# Reshaping a nanobody against a Cyanovirin-N domain protein

The target is a Cyanovirin-N domain-containing protein from unclassified Rotaria, and the binder is a nanobody (VHH).

Target sequence: MSGFDRSSRDISLNGTILRATCKQADGTTDSHATLDLNSCIANINGKLVPRSGGNFAASCSQIRLHGTILSCMANGIDGNEVPAQINLSNFIANTDGELVPSE

Starting nanobody, the first incumbent: QVQLQESGGGLVQPGGSLRLSCAASGDISSIFSIGWYRQSPGKQRELVATIDSDGETMHVYSVKGRFTISRENAKNAWYLQMNSLKPEDTGVYYCHAIDFDLRDSWGQGTQVTVSS

Modelled complex:
């Protein structure tokens, strides 16, 4: 049940910390949720992929969020930096007011 | 270094379709990613869809199955095909480019109005 943006607003990034105001399952209560994206994204040869404990920021720079699209300059196969993107909505859910990455 | 020009907006009934176009000029080979954003009155500009230089597309959840981003290489143009339009799709739609150094370029926007 990804697609946290269906039930969340004020989506932002501070460093590697995703922040959002997520609606709880009751439909009326908001939670100010955070998720450290290093816990759920890896850089694999210049591509960002969902991965538990992936620690993507160790090999990425210029980390930015546009809507739900995370972008960065990622170290690639030959050590060159390349641009990379991943859509957080494809693997992060709002579960009862918490930002939860899916497997 | 890249200039973007949107077109194709207009007034449409719920359930209708529109195709937005984004024409690019300037240093087009530097474009890494093209995106469509929209801004409803009183709200922040929000992402709708992206397509990168490898042709990989991403669509936000609220438009999946209804909107399709695409590219026509021969015309240096990108499109947003919007089907099954709803009143909540009303807003100004902007074309956005990110180059290979992650620098931004924005178009002027085109109005889409879905009347209920």
């Amino acid at each position: 049940m990804s697609g946290f943006d269906r039930s969340s607003r004020d989506i932002s990034l501070n460093g590697t910390i995703l922040r959002a105001t997520c609606k709880q399952a009751d439909g009326t209560t908001d939670s100010h949720a955070t998720l450290d994206l290093n816990s759920c994204i890896a850089n694999i040869n210049g591509k960002l992929v969902p991965r538990s404990g992936g620690n993507f920021a160790a090999s990425c720079s210029q980390i930015r969020l546009h809507g739900t699209i995370l972008s960065c300059m990622a170290n690639g196969i030959d050590g060159n930096e390349v641009p990379a993107q991943i859509n957080l909505s494809n693997f992060i859910a709002n579960t009862d007011g918490e930002l939860v990455p899916s497997e | 270094q890249v200039q973007l020009q949107e077109s194709g907006g207009g007034l449409v009934q719920p359930g209708g379709s529109l195709r937005l176009s984004c024409a690019a000029s300037g240093d087009i080979s530097s474009i890494f990613s093209i995106g469509w954003y929209r801004q409803s009155p009183g709200k922040q500009r929000e992402l709708v869809a992206t397509i990168d230089s490898d042709g990989e597309t991403m669509h936000v959840y609220s438009v999946k199955g209804r909107f399709t981003i695409s590219r026509e290489n021969a015309k240096n143009a990108w499109y947003l095909q919007m089907n099954s339009l709803k009143p909540e799709d009303t807003g100004v739609y902007y074309c956005h480019a990110i180059d290979f150094d992650l620098r931004d370029s924005w178009g002027q926007g085109t109005q889409v109005t879905v009347s209920s």

Structures and binding effects alike are computed here, not measured.

## D101R

The first mutant changes one CDR3 residue of the nanobody, replacing the acidic D101 with a basic R. The mutation is predicted to strengthen binding, so this mutant becomes the incumbent. Before and after, residue 101 makes only slight contact with the target's Q62, in a loop. Elsewhere, the binder's M58 loses its contact with the target's I86. The modelled contacts therefore don't account for the gain; removing a negative charge, adding a positive one, or both may matter.

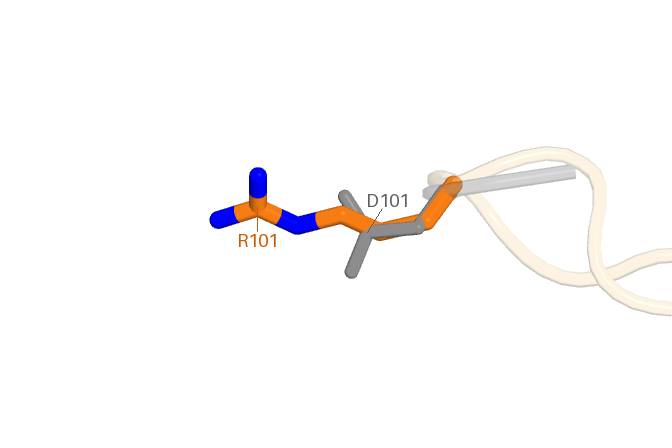
Close-up of D101R, with the old side chain in gray and the new one in orange; no target residue (these would be blue) is close enough to be drawn. Throughout, dashed lines are the polar contacts of just the one model drawn; the text counts only contacts that most of the models share.

## F100R

The next mutant changes the neighboring CDR3 position, swapping the aromatic F100 for a long, charged R. It comes out ahead in the prediction and replaces the incumbent. F100 lies against P83, on a strand of the target, and R100 does the same. The contact list looks unchanged, so it cannot say why R is preferred to F here.

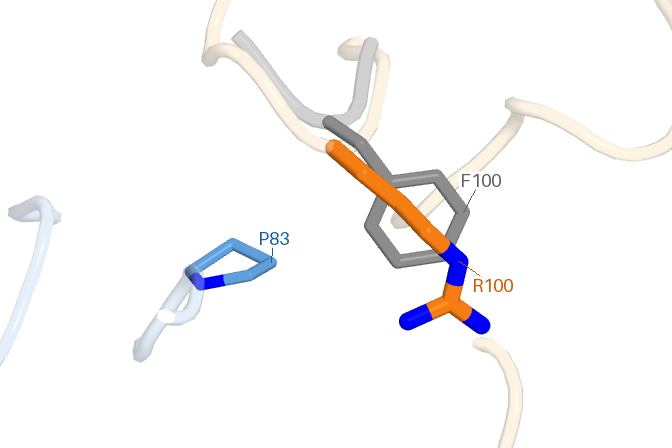
Close-up of F100R beside the target's P83.

## T50P

This mutant alters CDR2, where the small, polar T50 becomes P. The mutation is expected to hurt binding, and the incumbent stays. T50 has a light contact with I69, on a target strand, and P50 has no steady contact at all. The binder's M58 also loses its hold on I69, while its L102 gains a contact with P83. The likeliest reading is that the weakened grip on I69 costs more than the new contact returns.

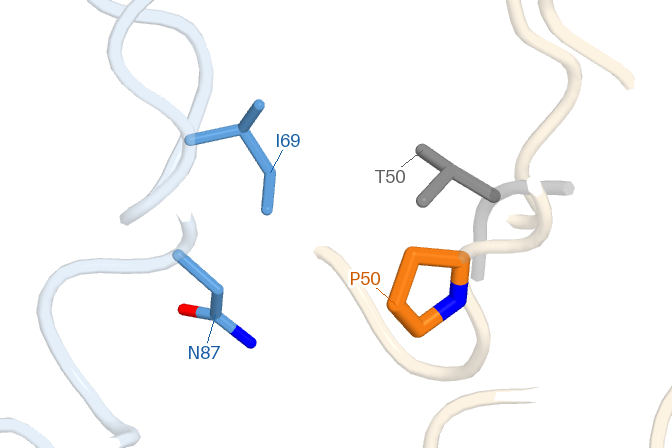
Close-up of T50P, with the target's I69 and N87.

## R101I

Here the R introduced at position 101 is replaced by I, which is greasy and uncharged. Predicted binding is about the same, and the incumbent is kept. Both side chains make slight contact with Q62 and M73 of the target. Since I does about as well as R, a positive charge seems unnecessary at 101. The earlier gain from D101R may owe more to losing the acid than to acquiring a base.

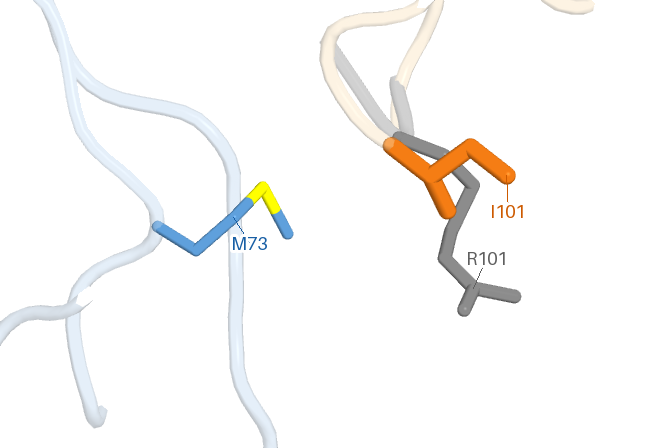
Close-up of R101I near the target's M73.

## F32Y

This mutant makes a small change in CDR1, turning F32 into Y, which keeps the aromatic ring and adds a hydroxyl. The mutation is predicted to leave binding roughly level, so the incumbent remains. F32 rests against the target's P83, A84 and Q85, a stretch of strand. Y32 keeps all three contacts and adds side-chain hydrogen bonds to the backbone of P83 and Q85. These extra bonds bring no clear predicted benefit, perhaps because the hydroxyl gives up water to form them.

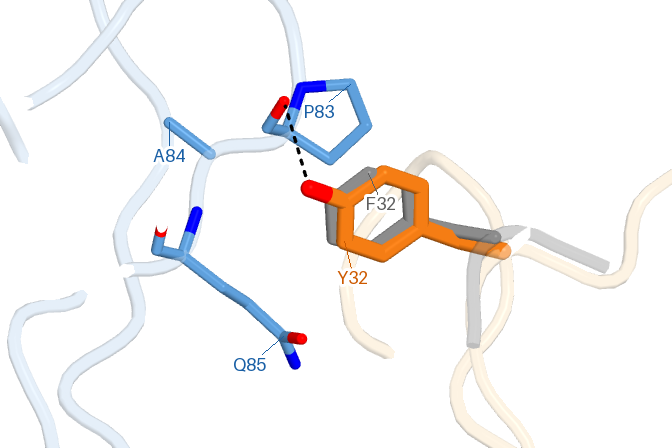
Close-up of F32Y against the target's P83, A84 and Q85.

## F32H and R101Q

Two mutations come together in this mutant: F32H in CDR1 and R101Q in CDR3. Together they are predicted to diminish binding severely, and the incumbent stands. In the incumbent, F32 covers P83, A84 and Q85 of the target, while R101 only grazes Q62 and M73. For the mutant, the model cannot settle on a reliable placement, so there are no new contacts to compare. H is more polar than F and may suit this patch less well, but the pair leaves the blame unassigned.

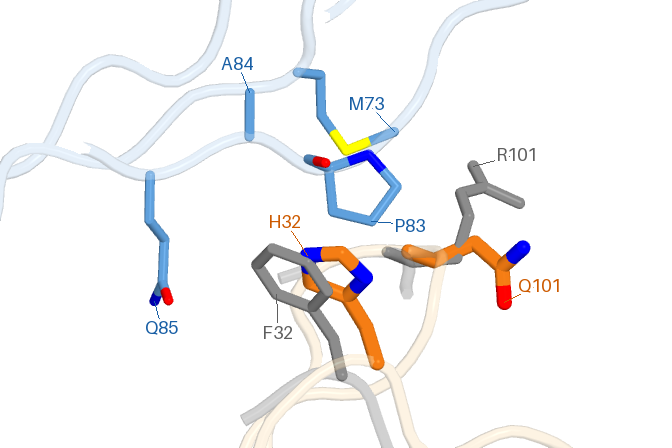
Close-up of F32H and R101Q, with the target's M73, P83, A84 and Q85.

## F32N and T50I

This mutant pairs F32N in CDR1 with T50I in CDR2. It comes out far behind in the prediction, and the incumbent is unchanged. N32 would replace a large aromatic side chain with a small polar one where F32 meets P83, A84 and Q85. I50 would replace a T that lightly meets I69. The modelled complex is again too uncertain to show what either new side chain does. Losing the ring is a plausible cause, though this mutant alone cannot separate the two mutations.

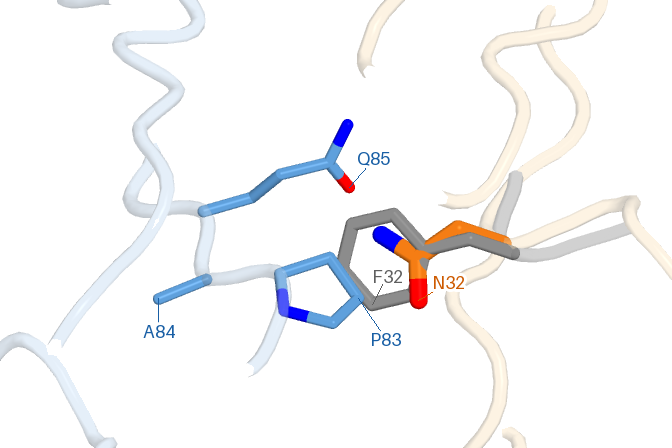
Close-up of F32N from this double mutant, with the target's P83, A84 and Q85.

## R100P and D104E

Both mutations in this mutant fall in CDR3: R100P, and D104E, which lengthens an acidic side chain while keeping its charge. The pair is predicted to weaken binding, so the incumbent holds. P100 still sits against the target's P83, as R100 does. E104 still forms a salt bridge with the target's R64, as D104 does. With both listed contacts preserved, the model offers no visible reason for the loss, nor does it show which mutation is responsible.

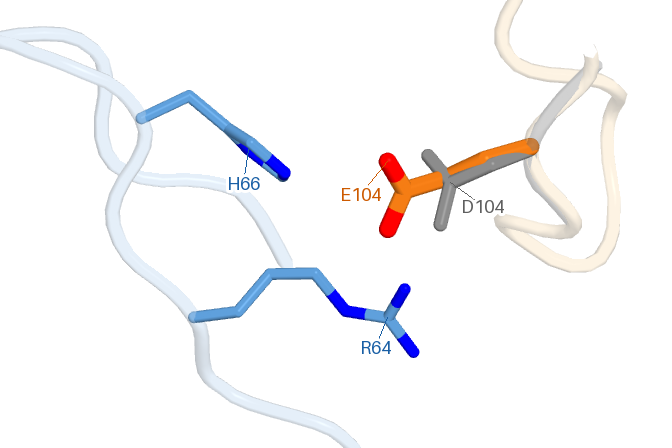
Close-up of D104E, with the target's R64 and H66.

## D104T

Now position 104 changes alone, from the acidic D to the neutral T. The mutation is expected to hurt, and the incumbent is retained. D104 is joined to R64, on a target strand, by a salt bridge. T104 has no charge with which to make one, and it has only a slight contact with H66. The binder's I98 gains a contact with H66, but that doesn't rescue the prediction. The lost charge pairing is the simplest explanation.

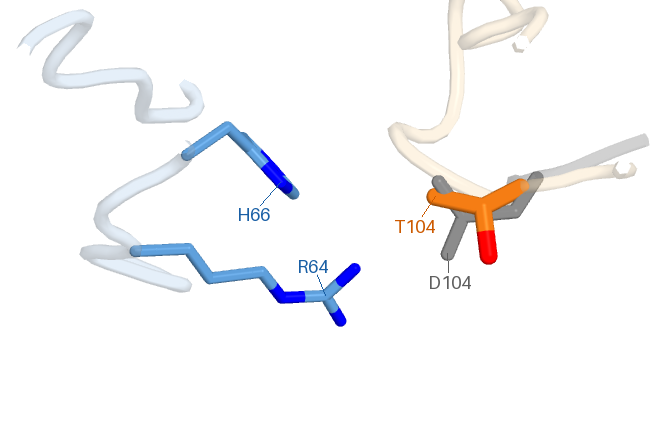
Close-up of D104T, with the target's R64 and H66.

## F32N

This mutant carries F32N by itself, without any change at position 50. Binding is predicted to fall sharply, and the incumbent stays in place. F32 gives the nanobody an aromatic surface against P83, A84 and Q85, whereas N is smaller and polar. No trustworthy arrangement emerges from the model, so the fate of those contacts is unknown. Still, N32 alone is enough for a large predicted loss, which fits a need for a ring here. What T50I adds in the earlier double mutant remains unresolved.

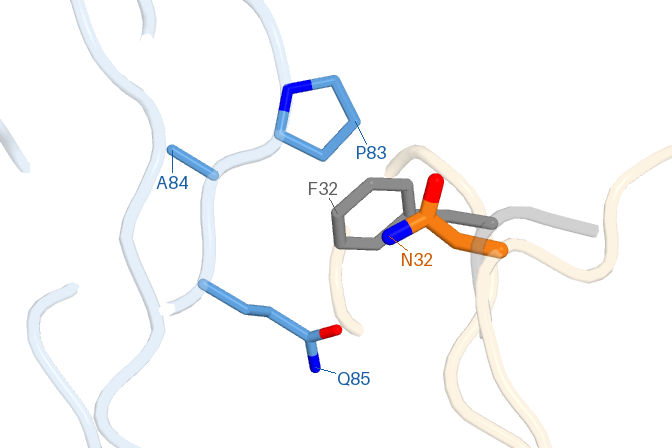
Close-up of F32N as a single mutation, with the target's P83, A84 and Q85.

## I98D

In this mutant, the CDR3 residue I98 becomes D, exchanging a greasy side chain for an acidic one. The mutation is predicted to weaken binding greatly, leaving the incumbent as it was. I98 has only light contacts with R64, H66 and Q85 of the target, yet the model cannot place the mutant convincingly. A negative charge might have been drawn to the target's R64, but any such attraction evidently doesn't save the prediction. Burying a charge where I98 sits may be the problem.

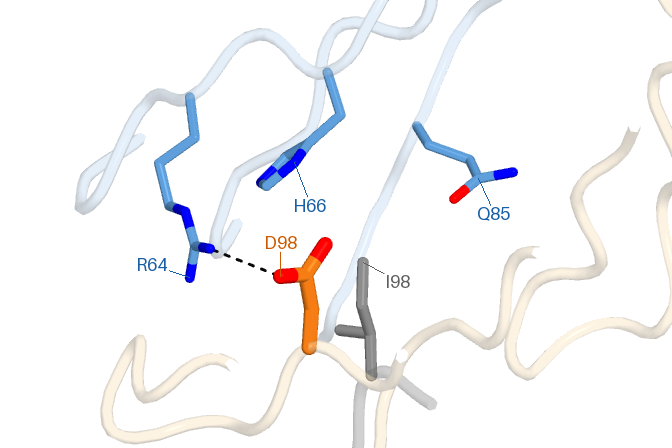
Close-up of I98D, with the target's R64, H66 and Q85.

## M58D and R100Y

This mutant joins M58D in CDR2 to R100Y in CDR3. It comes out behind in the prediction, and the incumbent survives. M58 lies against the target's I69. D58 gives up that contact, touching N87 instead and forming hydrogen bonds with N87 and N90. Y100 still rests on P83, just as R100 does. Trading a greasy contact for polar ones may be a poor exchange, but the cost cannot be pinned on M58D while R100Y is also present.

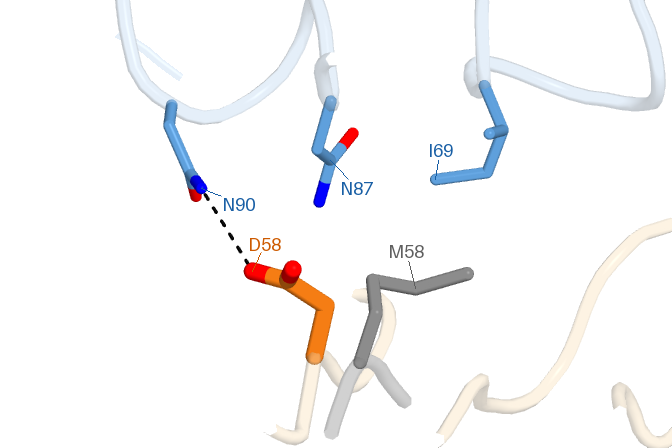
Close-up of M58D, with the target's I69, N87 and N90.

## R100L

Position 100 is now tested alone, with the charged R replaced by the greasy L. The mutation is predicted to make little difference, and the incumbent is kept. R100 lies against P83, while L100 touches P83 and M73 only lightly. Because L performs about as well as R, a positive charge doesn't appear essential at this site.

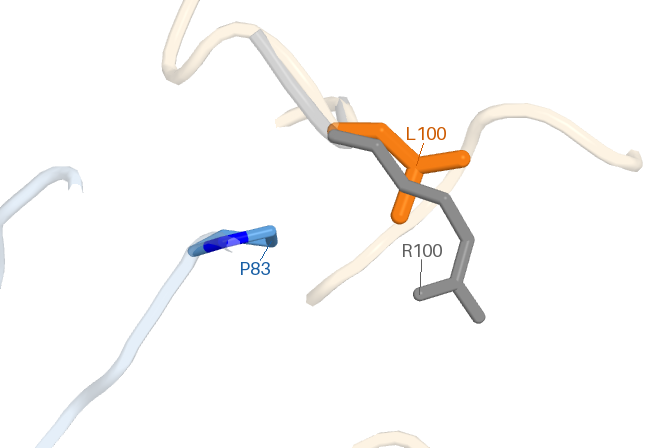
Close-up of R100L near the target's P83.

## H96N and L102R

Two more CDR3 mutations are combined here: H96N and L102R. The mutant is predicted to bind far less well, so the incumbent continues. H96 makes a slight contact with the target's H66. L102 does more: its side chain sits against C72 and M73, and its backbone hydrogen-bonds to R64. The modelled pose of the mutant is not dependable. R102 would bring a positive charge close to the target's own R64, a plausible source of trouble, but H96N is not ruled out.

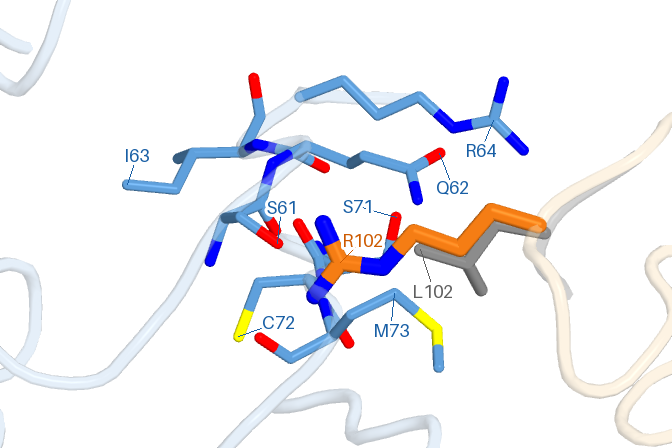
Close-up of L102R, laid onto the earlier design's pose, with target residues including R64, C72 and M73.

## R101V and L102R

L102R returns in this mutant, this time accompanied by R101V. The pair is predicted to diminish binding drastically, and the incumbent is not replaced. Once more, no dependable pose shows what the new side chains touch. R101 makes only slight contact with Q62 and M73, and the similar mutation R101I is predicted to be nearly neutral. That makes the charged R102 the likelier culprit, although neither mutant tests it alone.

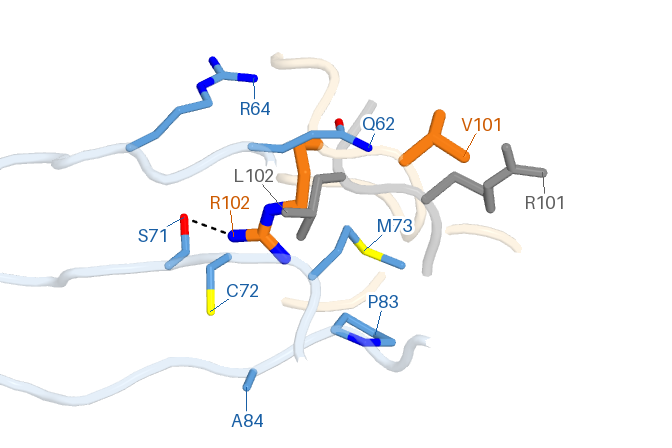
Close-up of L102R and R101V, with target residues including Q62, R64, C72 and M73.

## D52L and L102F

This mutant combines D52L in CDR2 with L102F in CDR3. Together they are predicted to boost binding, and the mutant becomes the incumbent. D52 has no steady target contact, whereas L52 rests against I69 and Q85. F102 loses the backbone hydrogen bond to R64 but spreads over Q62, R64, S71, C72 and M73. Nearby, the binder's T50 now sits against I69 and its E56 hydrogen-bonds to N87 and N90, while R100 leaves P83. Larger greasy contacts plausibly explain the gain, but the share due to each mutation is unknown.

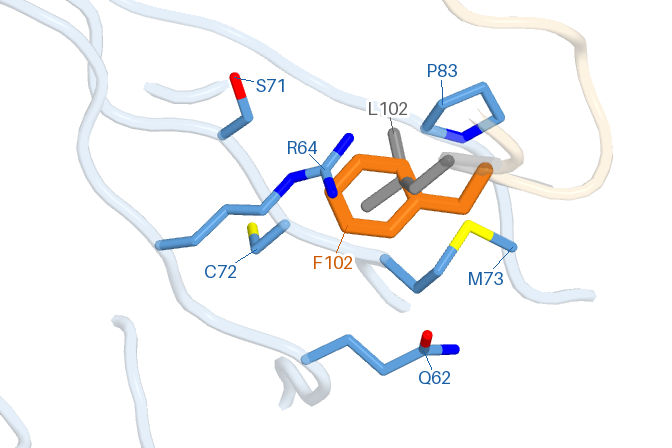
Close-up of L102F, with target residues including Q62, R64, S71, C72 and M73.

## The final design

The last incumbent is the overall best. It carries D52L, F100R, D101R and L102F, and it is predicted to bind far better than the starting nanobody, with moderate confidence in its modelled interface.

Final nanobody: QVQLQESGGGLVQPGGSLRLSCAASGDISSIFSIGWYRQSPGKQRELVATILSDGETMHVYSVKGRFTISRENAKNAWYLQMNSLKPEDTGVYYCHAIDRRFRDSWGQGTQVTVSS

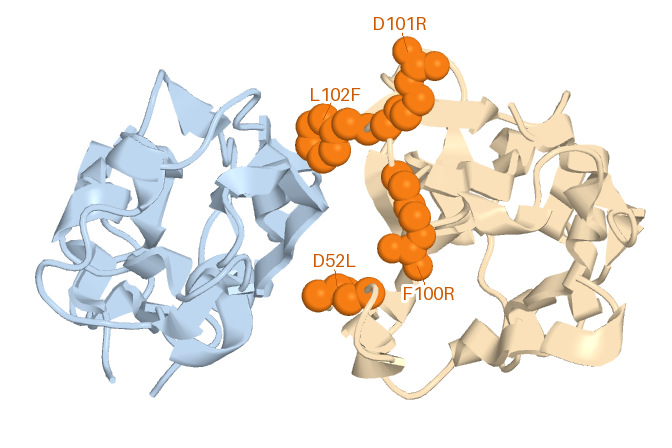
The whole final complex, with the target in pale blue, the binder in pale orange and the side chains that differ from the start as orange spheres.

## What this target wants from a binder

The predictions favor an aromatic side chain at binder position 32, against the target's P83, A84 and Q85. F and Y score alike, N is strongly disfavored, and H fails in company with R101Q. At 104, they favor D, whose negative charge pairs with the target's R64. Neutral T is worse, and E is worse when paired with R100P, even though its salt bridge remains.

Position 102 appears to want a greasy side chain over C72 and M73. L serves, F does well alongside D52L, and R appears only in two severely weakened pairs. Position 98 should stay greasy rather than become acidic.

In CDR2, I69 is the recurring partner. T is preferred to P at 50, and L at 52 looks promising, though it is tested only with L102F. M58 seems worth keeping, with the caution that M58D is tried only beside R100Y.

Positions 100 and 101 are more forgiving. R and L are about equal at 100, and R and I at 101, while the original F100 and D101 are less favored. Contacts do not explain those preferences, so they are better treated as observations about the predictions than as rules. Above all, the predictions advise against placing polar or charged side chains where F32, I98 and probably L102 meet the target, and against giving up the acid that faces R64.